# A minibinder against a Rhodococcus helix-turn-helix protein

The surface covered by the binder is made mostly of loops, with a stretch of helix alongside, and it mixes aromatic rings and prolines with charged side chains. It belongs to a helix-turn-helix domain-containing protein from Rhodococcus.

Target sequence: MTTTETASPWMTVKQAAAYLGMHPNTVLHHLKDTKQLRGYQPSGKDGVWRIHRNDVDEFIRTPAPRRRRPHTRNLRSTR

Starting minibinder, 77 residues: GPSARELEREVERDARRLRRVSRAGRRFADMYEDPGISPEEKLGMMDHFMRENRDDPEFRRLLRRFRRRFRRLLRAR

Structure prediction before any mutation:
Amino acid sequence: MTTTETASPWMTVKQAAAYLGMHPNTVLHHLKDTKQLRGYQPSGKDGVWRIHRNDVDEFIRTPAPRRRRPHTRNLRSTR
Amino acid sequence: GPSARELEREVERDARRLRRVSRAGRRFADMYEDPGISPEEKLGMMDHFMRENRDDPEFRRLLRRFRRRFRRLLRAR
């Protein structure tokens, strides 16, 4: 990624995926389905997503209580 | 009405004021200054900011004025 974060803190899905080390489809899942990553589609439902770096950083810090195998997460101590 | 040059100055002044008024205003100003976000996307982002900040009437009033002037500026170009 040659674009620096100092230019703008607003990312596309592709940029957020690279930053997180995830596939873009996984980022989309968290934007659309789990809602654990905050983001916006300013051009409407099928338009590009705009994601603020602070929200990506918050997502990194927040434990992910849901997994593909749900019984592996017995989150009895979640705040 | 005001010229495109006057509208540009007013929009930039409003952006600086928005940046100082709240955390949402700073996020907005960073978005406005991003050359990779198109003018149409900037307008759509303003709608999101309006909905998310219903409890901040000062921010919403400033952003509504900014949006009105920004639309005029786009038509003047």

All complexes here are predicted, and each outcome comes from scoring a modelled interface, not from measurement. Every round makes one substitution in the baseline, the best binder so far.

## The binder's loop and third helix

In round 1, I37R is inferior to the starting design by the score. Ile37, in the loop between the binder's second and third helices, rests against target Trp10 and Arg50. The variant cannot be placed reliably, but arginine plausibly spoils a nonpolar contact while bringing positive charge near Arg50.

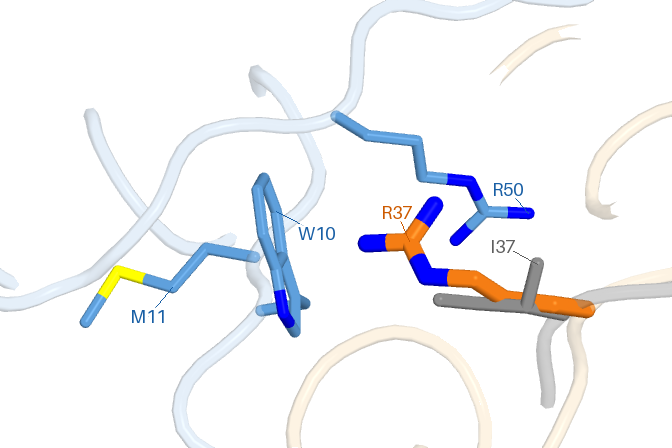
I37R overlaid on the baseline pose near target Trp10 and Arg50, with the old side chain gray, the new one orange and target residues blue. These views use one predicted model apiece and draw its polar contacts as dashes; the text goes by what most predictions agree on, which may be fewer bonds.

Round 2 tries M45W, which also scores as inferior. From the third helix, binder Met45 touches target Trp10, Tyr40 and Pro42. No dependable complex emerges with tryptophan, whose large, rigid ring may not fit where a flexible methionine does.

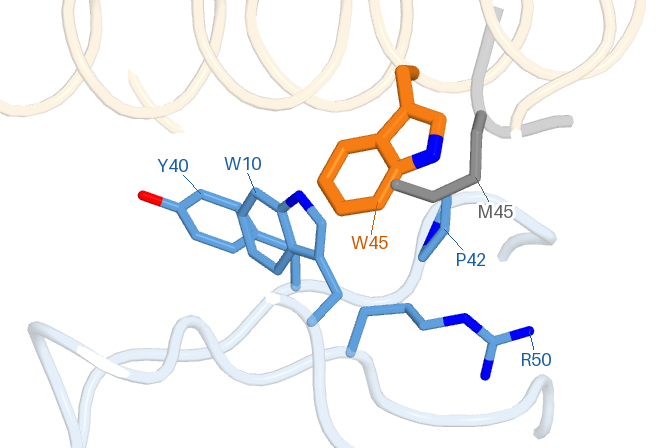
M45W among target Trp10, Tyr40, Pro42 and Arg50.

E41L, in round 3, is inferior to the baseline. Glu41, on the same binder helix, lies against target Pro42 and forms a salt bridge with Arg50. Leucine cannot pair with that charge, which may be why the variant's placement is uncertain.

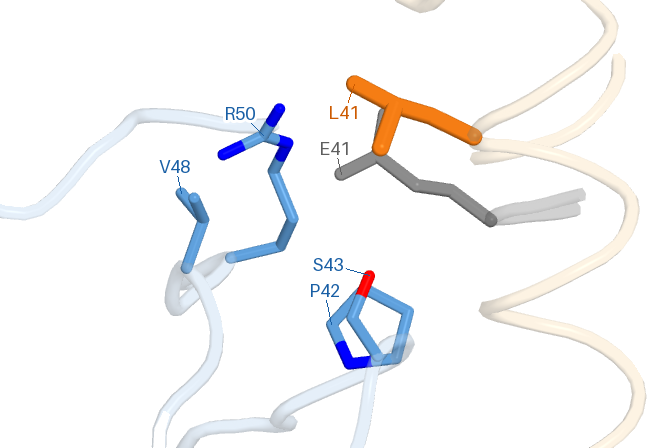
E41L beside target Pro42, Ser43, Val48 and Arg50.

The score rates E52L inferior in round 4. Farther along the helix, binder Glu52 forms a salt bridge with target Arg38 and both touches and hydrogen-bonds to Tyr40. Leucine can make neither polar interaction, and the prediction yields no trustworthy arrangement.

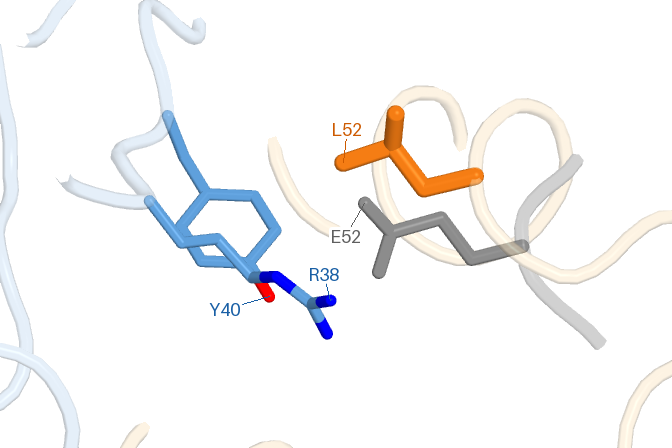
E52L beside target Arg38 and Tyr40.

Round 5 returns to the loop with D34A, an inferior variant by the score. Binder Asp34 sits against target Ser8 and hydrogen-bonds to it. Losing that bond is a likely cost, although the alanine model is too uncertain to confirm it.

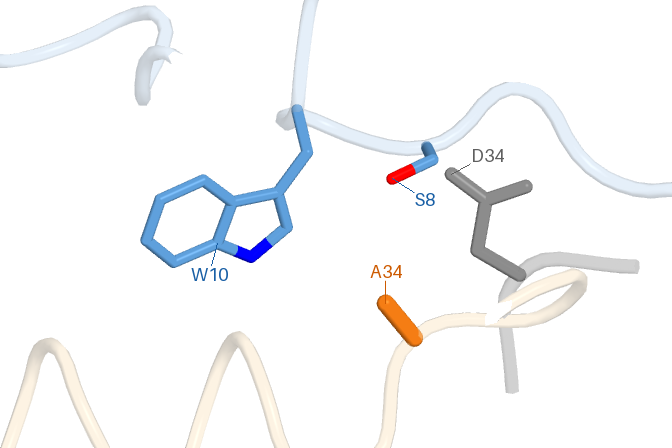
D34A near target Ser8 and Trp10.

With E41N, round 6 gives an inferior result and no reliable binding mode. Asparagine is polar, but shorter than glutamate and uncharged. Taken with the leucine result, this suggests that polarity alone cannot replace the salt bridge to target Arg50.

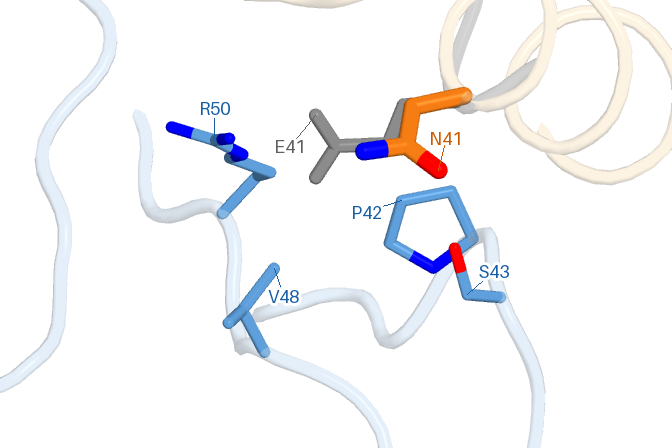
E41N overlaid on the baseline pose near target Pro42 and Arg50.

M45R proves inferior in round 7. Its contacts cannot be read with confidence, but a charged group is probably unwelcome among target Trp10, Tyr40 and Pro42, where methionine offers a nonpolar surface.

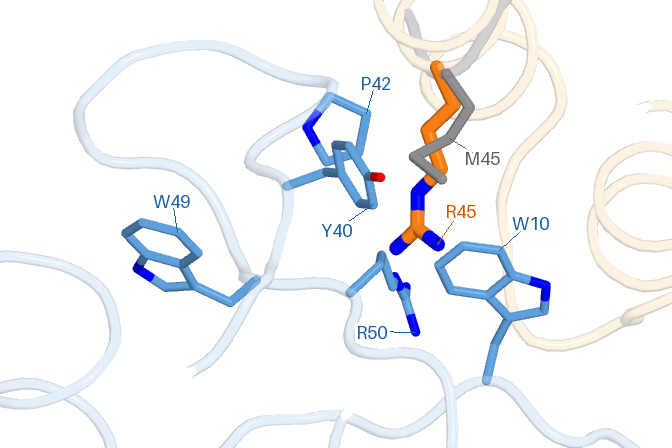
M45R overlaid on the baseline pose near target Trp10, Tyr40, Pro42 and Arg50.

Round 8 reverses a charge with E52R, and the score marks it inferior. The complex is again uncertain. Like leucine, arginine gives up the pairing with target Arg38, and it may add repulsion. The starting design remains the baseline.

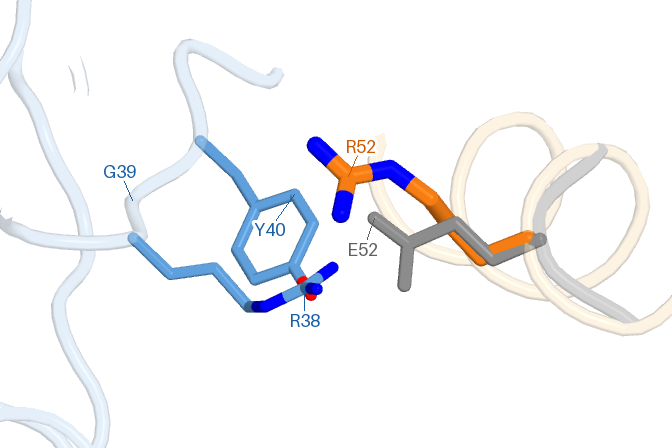
E52R overlaid on the baseline pose near target Arg38 and Tyr40.

## Around target Tyr40 and Pro42

In round 9, H48L is far superior by the score. His48, on the binder's third helix, contacts target Tyr40; leucine reaches both Tyr40 and Pro42, and neighbouring binder Phe49 now meets Tyr40 too. A nonpolar side chain seems to suit these rings better than the polar imidazole does. H48L enters the baseline.

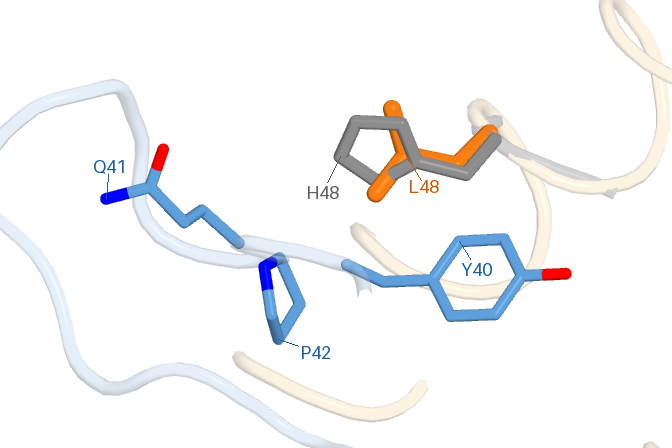
H48L beside target Tyr40, Gln41 and Pro42, with the earlier binder overlaid on the new pose.

Against this baseline, E41R is far inferior in round 10. The binder adopts a different pose, in which residue 41 leaves target Pro42 and Arg50, touches His52 and pairs with target Asp55, close to the like charge of Arg38. The new salt bridge apparently cannot make up for the lost arrangement.

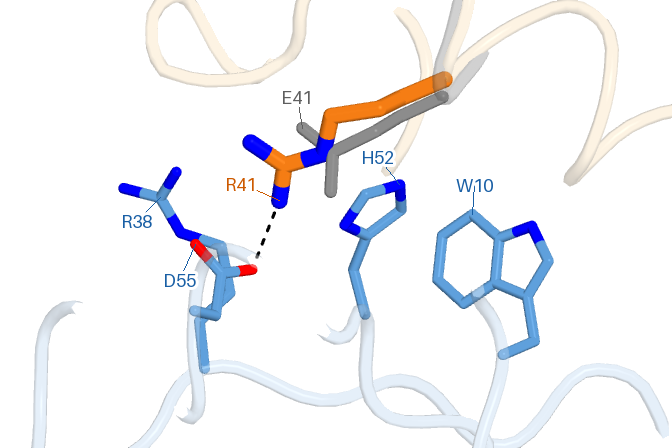
E41R near target Arg38, His52 and Asp55, with the earlier binder overlaid on the new pose.

Round 11 introduces G44S, which scores as inferior. Gly44, in the binder's third helix, only grazes target Pro42. Serine presses against that proline and hydrogen-bonds to its backbone, while binder Met45 gains contact with target Arg50. These added contacts do not explain the decline.

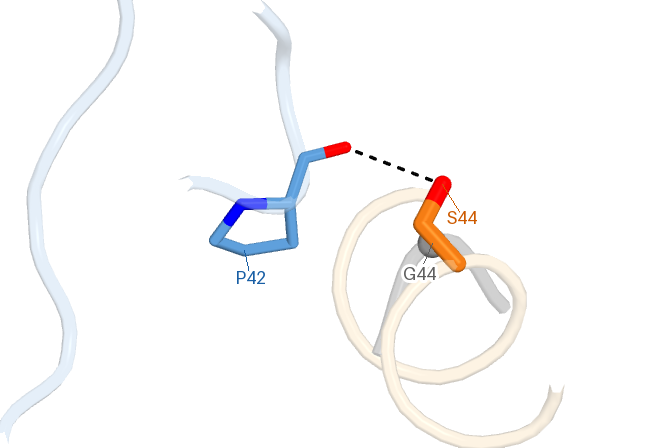
G44S next to target Pro42.

Round 12 repeats E52L, now alongside Leu48, and the result is far inferior. This time the model can be read: leucine still touches target Tyr40, but the hydrogen bond to it and the salt bridge to Arg38 are gone. Glutamate's polar interactions therefore appear to matter beyond simple packing.

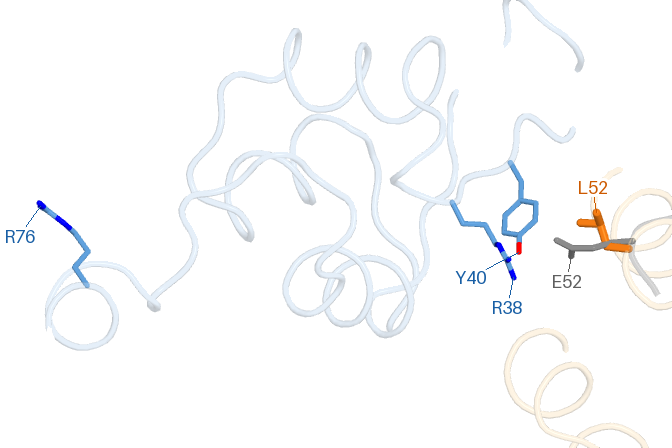
E52L with target Arg38, Tyr40 and Arg76.

## Around target Trp10

R27Y, in round 13, is superior by the score. Arg27, on the binder's second helix, touches target His52 and forms a salt bridge with target Asp55, but lies near the positive Arg38. Tyrosine keeps a backbone hydrogen bond with target Trp10, rests against Trp10, His52, Asn54 and Asp55, and hydrogen-bonds to that aspartate. Broader packing and relief of repulsion may both contribute.

Elsewhere, binder Arg23 gains a salt bridge with target Glu58, binder Asp30 a hydrogen bond to target His52, and binder Met45 a contact with target Arg50. R27Y joins H48L in the baseline.

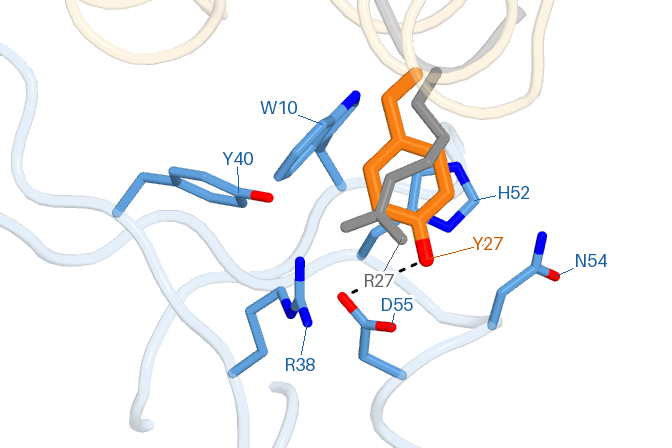
R27Y among target Trp10, Arg38, His52, Asn54 and Asp55.

The score finds M45H far inferior in round 14. Histidine retains target Tyr40 and Pro42 but loses Trp10 and Arg50. Binder Phe49 also parts from Trp10, and binder Glu52 loses its packing and hydrogen bond with Tyr40. Together with tryptophan and arginine, histidine points to a site that prefers a flexible, nonpolar chain.

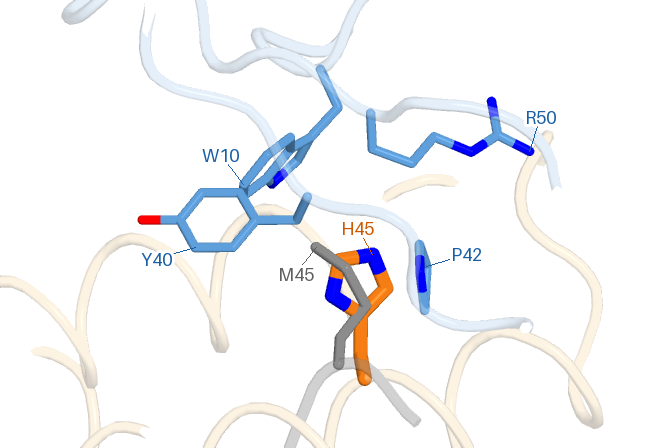
M45H among target Trp10, Tyr40, Pro42 and Arg50.

## The binder's first helix and the loop after its third

In round 15, V21A scores about level with the baseline and is not kept. Neither valine nor alanine at this first-helix position makes lasting contact with the target, which probably accounts for the tie.

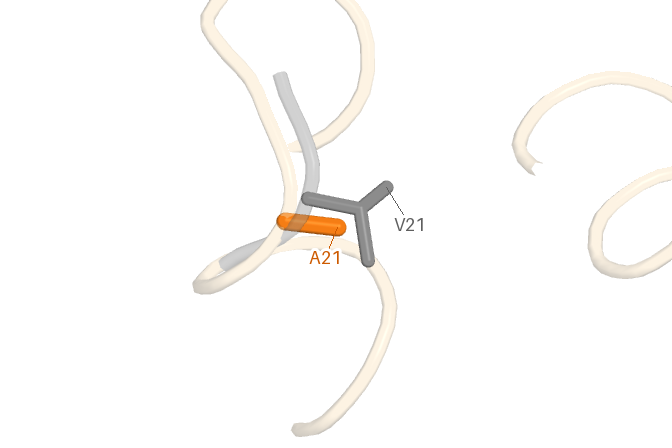
V21A in the binder, with no target residue near enough to draw.

Round 16 tests D55R and leaves the score essentially unchanged. The binder's own Asp55 lies in a loop with no persistent target contact, and arginine finds none either. The baseline stands.

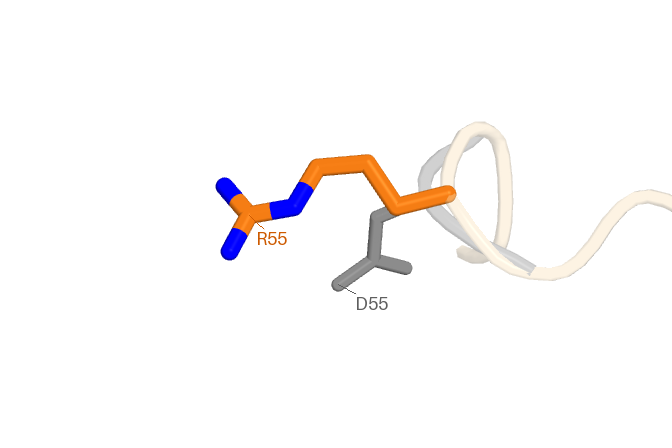
D55R in the binder, with no target residue within drawing range.

## The whole interface

The best design is R27Y/H48L, far superior to the start by the score and with a confidently predicted interface.

Final sequence: GPSARELEREVERDARRLRRVSRAGRYFADMYEDPGISPEEKLGMMDLFMRENRDDPEFRRLLRRFRRRFRRLLRAR

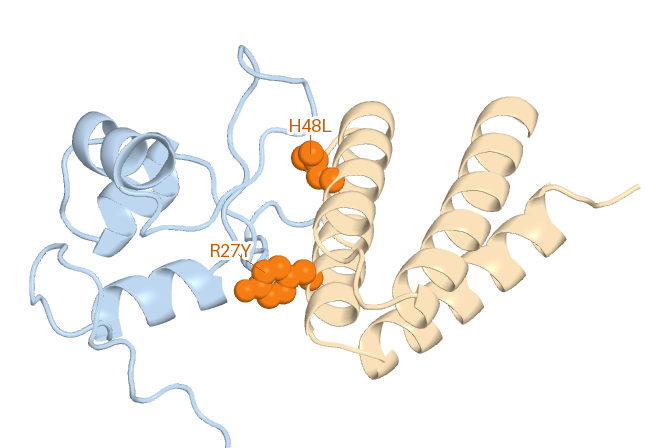
The final complex, with the target pale blue, the binder pale orange and the R27Y/H48L side chains as orange spheres.

The predictions favor a binder that covers target Trp10, Tyr40 and Pro42 with nonpolar side chains, here Met31, Ile37, Met45, Leu48 and Phe49, although the roles of Met31 and Phe49 rest on contacts alone. Position 48 prefers leucine to histidine, and in the final model it lies against target Tyr40 and Gln41. Position 27 prefers tyrosine, whose ring can pack broadly while its hydroxyl offers a hydrogen bond.

Around this centre, predicted binding benefits from acidic side chains with specific partners: binder Glu41 with target Arg50, binder Glu52 with target Arg38 and Tyr40, and binder Asp34 with target Ser8. The models disfavor removing those acids, placing arginine near the target's arginines, putting a bulky ring or a polar group at position 45, and replacing binder Gly44 with serine.